# Nanobody variants against a bacterial SIS domain

The target is the SIS domain of *Escherichia coli* glutamine--fructose-6-phosphate aminotransferase: ADELLSKVEHIQILACGTSYNSGMVSRYWFESLAGIPCDVEIASEFRYRKSAVRRNSLMITLSQSGETADTLAGLRLSKELGYLGSLAICNVPGSSLVRESDLALMTNAGTEIGVASTKAFTTQLTVLLMLVAKLSRLKGL

The starting binder is a nanobody: QLQLVESGGGLVQAGGSMRLSCAASRNIADYDVGWHRQAPGKQRELVAKIYDGGTYYADSVKGRFTISRDNTKNTVYLQMNSLKVEDTAVYYCAAFDPPAIDLYWGQGTQVTVSS

Modelled complex:
């Protein structure tokens, strides 16, 4: 049995750049397929606002490198704010986000070259959908 | 289906050492395994984690605690040295299987560090 994931009642996603877009797409899925409210926030803005942490909220960080400074700072701050737990979704095993999060899921998108992020976007969406499906099953849907 | 049983907790004087064990009912070699602790009135916090090719330690325990695993015994250990009163907590073992997105917790073991 999964005492953390089965307790999730809200999702807070932190991300920057194209990962923010993946988060915004997944928000629709969390809400419509798993019945779980989801907020997506740019990581730099999360650090500087007074936030109301929702009950049983899971902190999800989305990053390609796992070393995005604002996202990592947001994760570290969240550990003082009463989140149910933390989950990193990231392409780099052993990165700071992966190491410091309670849980980690790897996108395995390979190394990005140049400015194109299409593989990162697609693989992030795949992992997010797998997570939505898991949470939906835990809720009996 | 996966059961985790922590053992090794108890009372210890500050400065002392203690080893916790987390025995799994089946093979967990491919799992990410972490030790979490929850002190009275505090949130549960990740203390140490062992994963594919590496380990992680919270700053509060770095240099004093060591996580290790023995896959032949399906057991993960937390060696705790130079214990402080602030280390007093219930310690929980958690095992996470990323492909299945399955997370399992043990029942916890109490560690009490007296001054």
């Amino acid at each position: 049995a999964d005492e953390l994931l089965s307790k999730v009642e809200h999702i807070q996603i932190l991300a920057c750049g194209t990962s923010y877009n993946s988060g915004m797409v997944s928000r629709y899925w969390f809400e419509s397929l798993a019945g779980i409210p989801c907020d997506v926030e740019i990581a730099s803005e999360f650090r500087y606002r007074k936030s109301a942490v929702r009950r049983n909220s899971l902190m999800i960080t989305l990053s390609q490198s796992g070393e995005t400074a604002d996202t990592l700072a947001g994760l570290r701050l969240s550990k003082e704010l009463g989140y149910l737990g933390s989950l990193a979704i990231c392409n780099v095993p052993g990165s700071s986000l992966v190491r410091e999060s309670d849980l980690a899921l790897m996108t395995n998108a390979g190394t990005e070259i140049g400015v194109a992020s299409t593989k990162a976007f697609t693989t992030q969406l795949t992992v997010l959908l797998m997570l939505v499906a898991k949470l939906s099953r835990l809720k009996g849907l | 289906q996966l059961q985790l049983v922590e053992s090794g907790g108890g009372l210890v004087q500050a400065g002392g050492s203690m080893r916790l064990s987390c025995a799994a009912s089946r093979n967990i070699a491919d799992y990410d395994v972490g030790w979490h602790r929850q002190a009275p009135g505090k949130q549960r916090e990740l203390v140490a984690k062992i994963y594919d090719g590496g380990t992680y330690y919270a700053d509060s325990v770095k240099g004093r605690f060591t996580i290790s695993r023995d896959n032949t015994k399906n057991t993960v250990y937390l060696q705790m040295n130079s214990l402080k009163v602030e280390d007093t907590a219930v310690y929980y073992c958690a095992a996470f299987d990323p492909p299945a997105i399955d997370l399992y917790w043990g029942q916890g073991t109490q560690v009490t560090v007296s001054s």

Numbering runs sequentially along each chain, not by an antibody scheme. All structures and binding outcomes here are computed, and none is measured.

The site includes a nonpolar patch formed by target Leu103 and Leu105 on a strand and Met130 and Leu131 on a helix, with Lys134 alongside. The binder's CDR3 covers this patch and reaches target Asp2 and Leu4. CDR2 lies around target Arg99, where binder Lys49 hydrogen-bonds to the backbone, and the framework touches target Gly82 and Asp102.

## CDR3 and the nonpolar patch

The first variant is Phe96→Met/Pro99→Phe/Ile101→Asp/Leu103→Met. Binder Phe96 rests on target Leu103 and Leu105, and binder Pro99 grazes target Met130. Binder Ile101 sits among target Leu105, Met130, Leu131 and Lys134, while binder Leu103 meets target Asp2, Leu4 and Leu103. The set is predicted to diminish binding sharply, and the nanobody cannot be placed reliably. A charge facing the nonpolar patch is a plausible cause, though no single change is isolated.

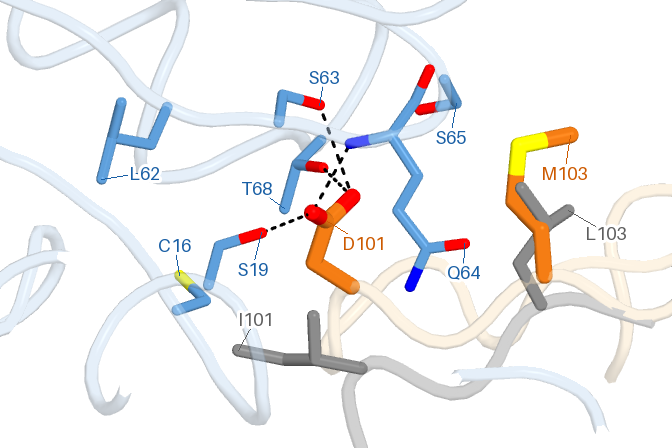
Ile101→Asp and Leu103→Met near target Cys16, Ser19 and Gln64, with the old binder laid onto the new pose (old side chains gray, new ones orange, target residues blue). In every panel, a dashed line is a polar contact in that particular model; the discussion ignores those that don't recur across predictions.

Phe96→Leu alone replaces the ring lying on target Leu103 and Leu105. The modelled interaction gets much weaker, and the pose becomes uncertain. Leucine is also hydrophobic, so the ring's size or flat shape probably matters.

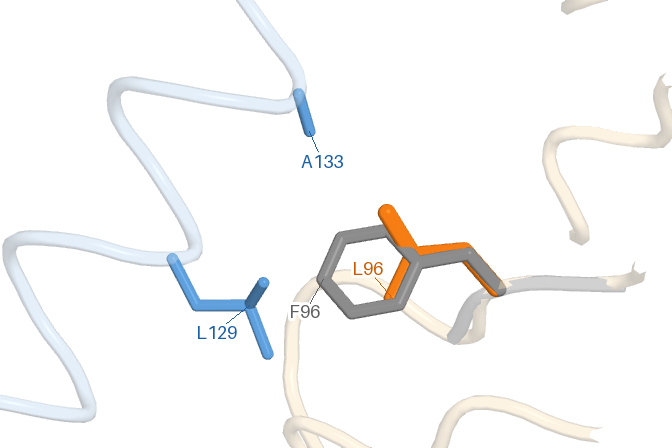
Phe96→Leu, with the binders overlaid beside target Leu129 and Ala133.

Ile101→Lys alters the side chain nestled against target Leu105, Met130, Leu131 and Lys134. By the model, this variant is far less likely to bind. No dependable pose emerges, perhaps because lysine would bury a positive charge close to that of target Lys134.

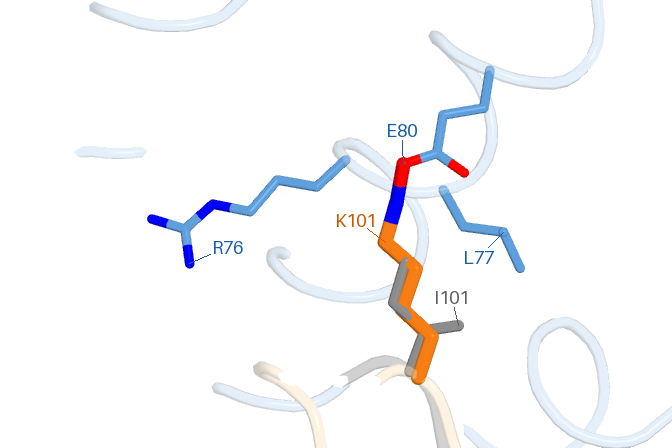
Ile101→Lys, with the binders overlaid beside target Arg76, Leu77 and Glu80.

## CDR1 and the edge at target Lys134

Next is Tyr31→Phe/Tyr51→Phe/Ala100→Arg/Asp102→Ser. Binder Tyr31 has no lasting partner, and binder Tyr51 leans on target Gly94 and Arg99. Target Lys134 is brushed by binder Ala100 and forms a salt bridge with binder Asp102. Predicted binding is about unchanged, so the starting design remains the running best. The new Phe51 retains target Arg99, the new Ser102 hydrogen-bonds to target Lys134, and binder Arg44 and Trp105 reach target Asp2. These contacts may offset the lost salt bridge.

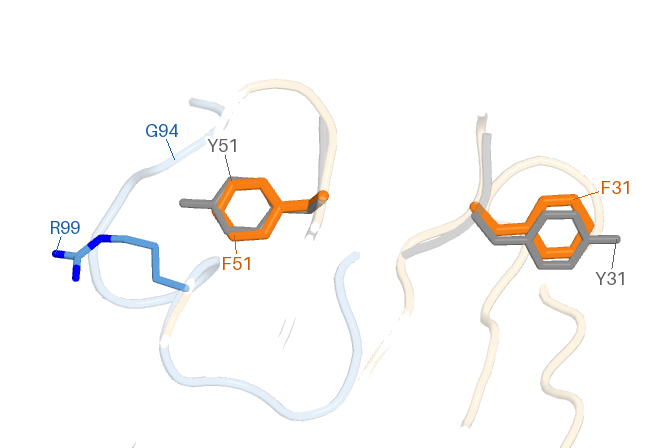
Tyr51→Phe and Tyr31→Phe, with target Gly94 and Arg99.

Asp32→Leu/Phe96→Trp/Asp102→Tyr/Tyr104→Ala changes both the ring on the target strand and the partner of target Lys134. Binder Asp32 only skims target Ala104, and binder Tyr104 makes no regular contact. The modelled interaction weakens greatly, leaving the nanobody's placement in doubt. Tryptophan may be too bulky, but removing the salt bridge could also be responsible.

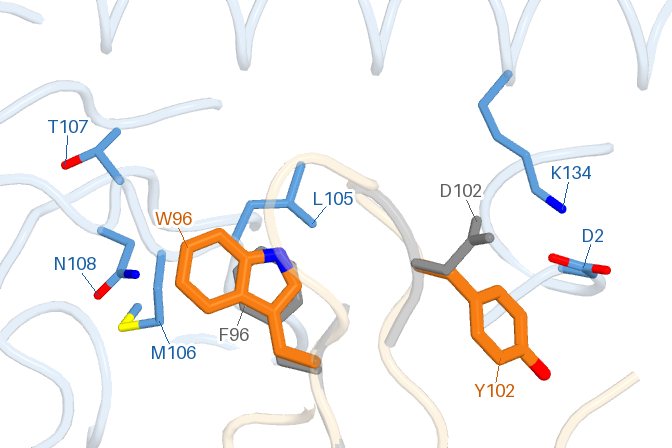
Phe96→Trp and Asp102→Tyr, with the binders overlaid near target Asp2, Leu105 and Lys134.

Asp30→Asn/Tyr31→Asp/Ala100→Arg/Asp102→Ser combines two CDR1 positions that lack stable contacts with the pair beside target Lys134. The variant is about as likely to bind as the running best, by the model, and is not kept. The new Ser102 and the backbone of the new Arg100 hydrogen-bond to target Lys134, while binder Ile101 loses its backbone bond there. Added hydrogen bonds to target Asp2 and Leu84 may help balance the exchange.

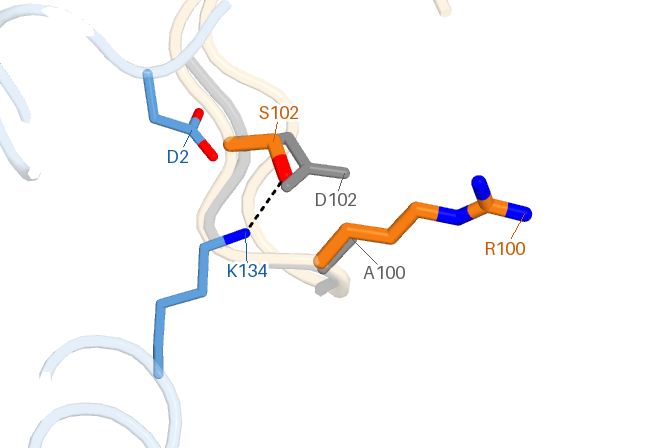
Asp102→Ser and Ala100→Arg, with target Asp2 and Lys134.

Tyr31→Phe/Asp52→Arg/Pro99→Ser/Ala100→Arg involves peripheral positions. The first two have no consistent partner, and the others lightly touch target Met130 and Lys134, respectively. The set is predicted to boost binding and becomes the running best. The new side chains remain peripheral, but binder Leu103 gains contact with target Leu5, and binder Trp105 with target Asp2. CDR3 may settle differently without proline, although no one change can be credited.

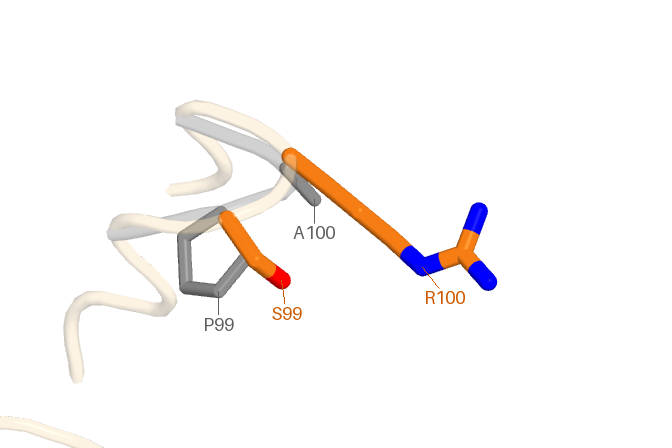
Ala100→Arg and Pro99→Ser, with no target residue near enough to draw.

## CDR2 around target Arg99

Tyr51→Val shrinks a side chain that now rests on target Arg99. The modelled interaction holds about level, and tyrosine stays. Valine touches target Val98 instead, and polar contacts appear with target Glu3, Tyr83 and Gly94. Binder Leu103 and Trp105 lose some packing near the target's N-terminus, so gains and losses may cancel.

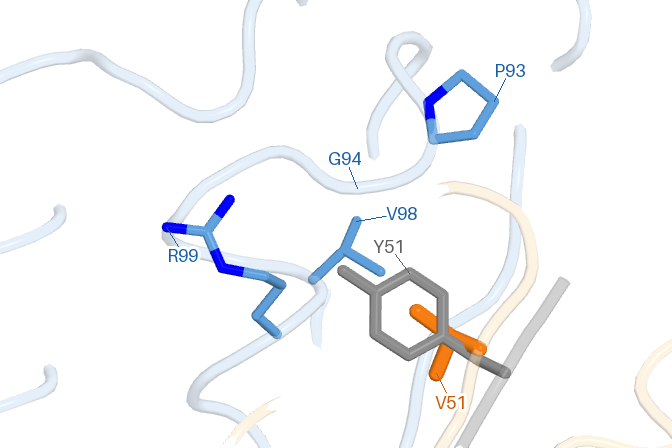
Tyr51→Val among target Pro93, Gly94, Val98 and Arg99.

Asp30→Asn/Tyr51→Phe/Arg52→Tyr/Asp102→Ser alters the ring on target Arg99, the salt bridge to target Lys134, and two positions without regular partners. The model makes this variant less likely to bind. The new Phe51 contacts target Gly94 and Arg99, and the new Ser102 hydrogen-bonds to target Lys134. Some packing against target Asp2, Glu3 and Leu5 disappears, which, with the missing salt bridge, may explain the decline.

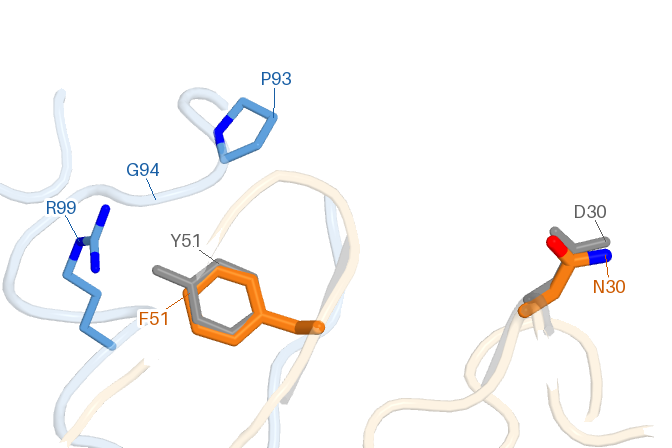
Tyr51→Phe and Asp30→Asn, with target Pro93, Gly94 and Arg99.

Lys49→Pro/Tyr51→Asp/Tyr56→His/Phe96→Met replaces the CDR2 residues around target Arg99 and the ring on the target strand. Binder Lys49 also bonds to the backbone around target Val98 and Ser101, and binder Tyr56 touches target Glu100. Predicted binding falls steeply, with no trustworthy pose. Proline cannot donate lysine's hydrogen bonds, but losing aromatic packing may matter as much.

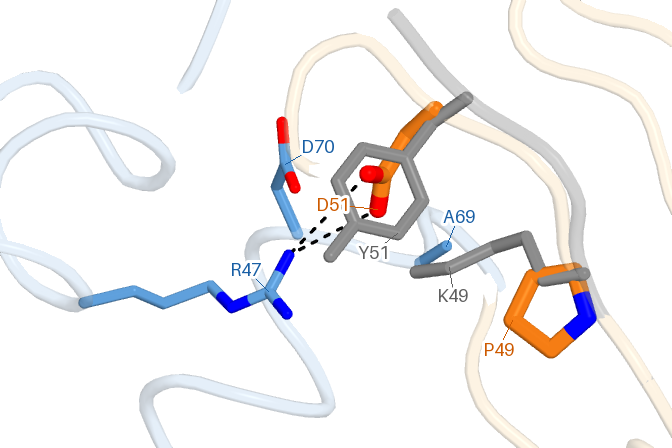
Lys49→Pro and Tyr51→Asp, with the binders overlaid near target Arg47, Ala69 and Asp70.

Tyr51→Phe, now on its own, removes the hydroxyl from the ring against target Arg99. The modelled interaction gets slightly stronger, and the change is carried forward. The ring touches target Val98 as well as Arg99, suggesting that a nonpolar tip suits this spot a little better.

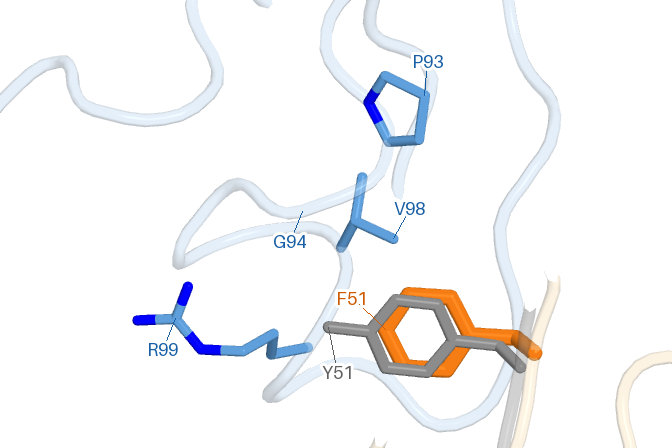
Tyr51→Phe among target Pro93, Gly94, Val98 and Arg99.

## The CDR loops from rim to core

Arg100→Asp reverses the charge of a binder residue that just brushes target Lys134. Predicted binding hardly moves, and arginine is retained. Aspartate's contact is equally faint, though binder Lys49 gains a hydrogen bond to the backbone of target Arg99. Charge seems to count for little at such a loosely engaged position.

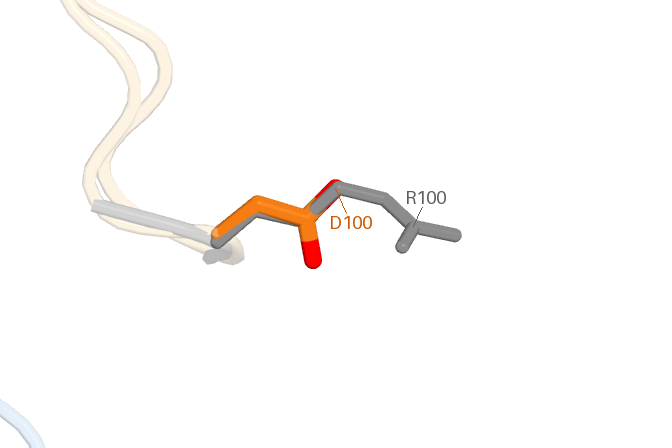
Arg100→Asp, with no target residue close enough to show.

Phe31→Asp/Asp32→Ser/Phe51→Tyr/Ile101→Leu spans all three loops. Binder Phe31 has no settled contact, binder Asp32 grazes target Ala104, binder Phe51 meets target Val98 and Arg99, and binder Ile101 occupies the nonpolar patch. The combination is expected to diminish binding greatly, and its pose is unreliable. Leucine's different branching may fit the patch poorly, but the other changes cannot be excluded.

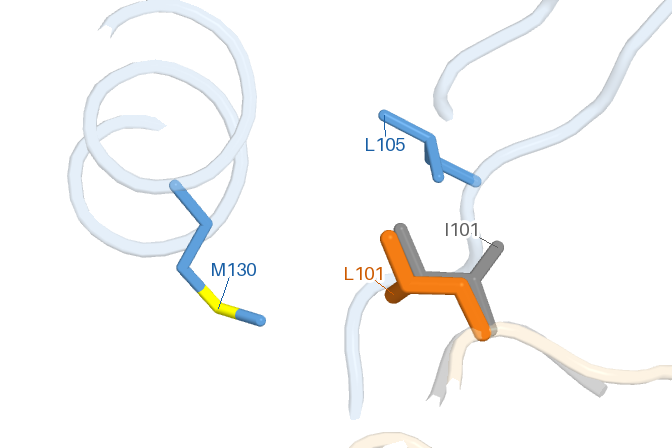
Ile101→Leu, with the binders overlaid beside target Leu105 and Met130.

Thr55→Ile changes a CDR2 residue in glancing contact with target Arg99. By the model, the variant is slightly more likely to bind, and it becomes the running best. Isoleucine touches target Arg99 just as lightly, so the contacts do not explain the gain.

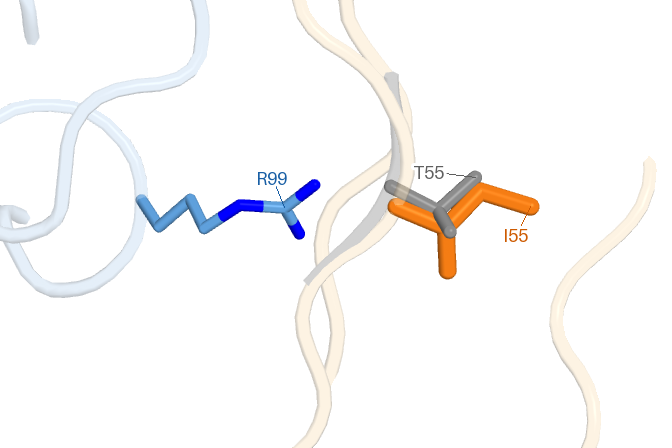
Thr55→Ile beside target Arg99.

Phe31→Tyr/Phe51→Tyr/Ser99→Pro/Asp102→Ser restores three starting residues and replaces the salt-bridge partner of target Lys134. Binder Phe31 lacks a steady contact, binder Phe51 lies on target Val98 and Arg99, and binder Ser99 skims target Met130. The modelled interaction gets much weaker. The new Tyr51 hydrogen-bonds to the backbone of target Pro93, the new Pro99 meets target Glu112, and the new Ser102 bonds to target Lys134. Binder Leu103 and Trp105 lose packing on target Asp2, and the former also on target Leu5, which may outweigh the added polar contacts.

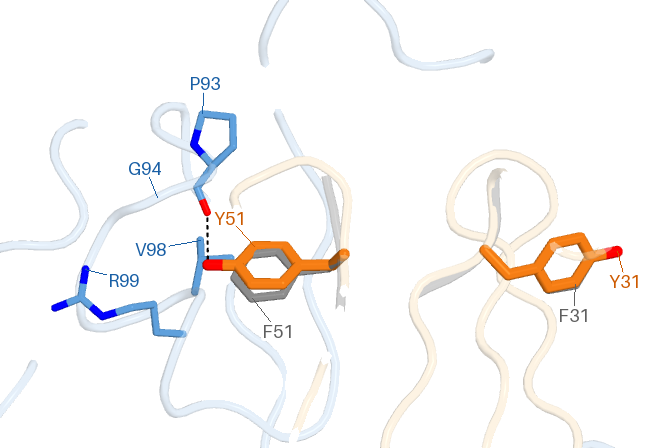
Phe51→Tyr and Phe31→Tyr, with target Pro93, Val98 and Arg99.

Asp102→Tyr alone exchanges the binder's carboxylate at target Lys134 for a large neutral ring. This is predicted to diminish binding severely. The tyrosine lies against target Asp2, while binder Leu103 and Trp105 lose their packing there. Since serine is tolerated here in some combinations, the ring probably crowds its neighbours in addition to removing the salt bridge.

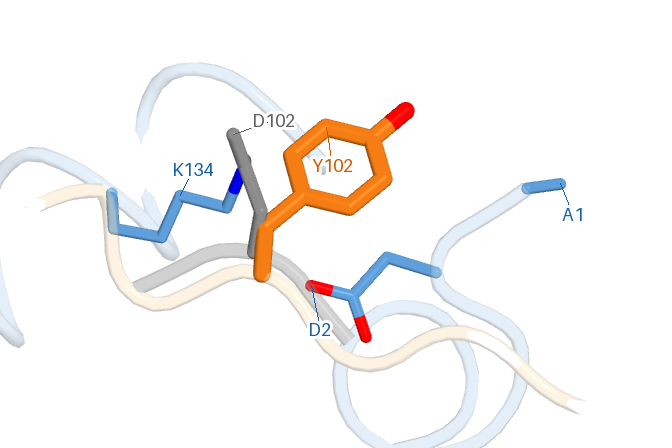
Asp102→Tyr, with target Ala1, Asp2 and Lys134.

## The whole interface

The overall best design carries Tyr31→Phe/Tyr51→Phe/Asp52→Arg/Thr55→Ile/Pro99→Ser/Ala100→Arg. Its interface is confidently modelled, and it is predicted to be far more likely to bind than the start.

Its sequence is: QLQLVESGGGLVQAGGSMRLSCAASRNIADFDVGWHRQAPGKQRELVAKIFRGGIYYADSVKGRFTISRDNTKNTVYLQMNSLKVEDTAVYYCAAFDPSRIDLYWGQGTQVTVSS

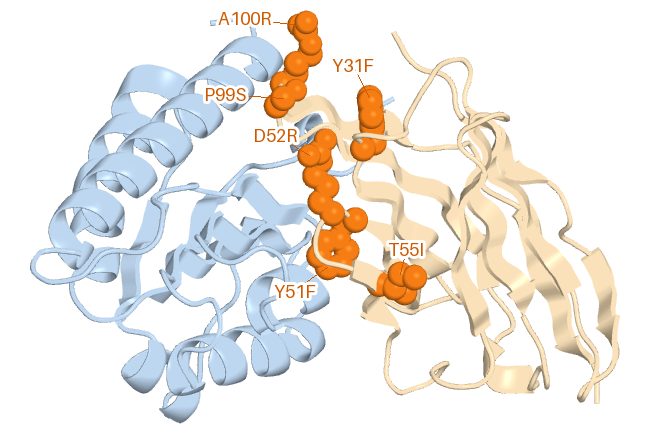
The final complex, with the target pale blue, the binder pale orange, and side chains that differ from the start as orange spheres.

The predictions favor a hydrophobic CDR3 core, with binder Phe96 on target Leu103 and Leu105, and binder Ile101 against target Leu105, Met130 and Leu131. Beside it, they favor a small acidic residue at binder 102 to pair with target Lys134, and room for binder Leu103 and Trp105 to lie along the target's N-terminus.

In CDR2, the preferred models keep binder Lys49 as a hydrogen-bond donor and binder Tyr56 against target Arg99, though neither is tested alone. Phenylalanine at binder 51 and isoleucine at 55 each bring a slight predicted gain, while binder 100 accepts either charge.

The predictions argue against leucine at binder 96, lysine at 101 and tyrosine at 102. Even conservative changes in the core deserve caution, since every variant altering binder 96 or 101 fares far worse in the model.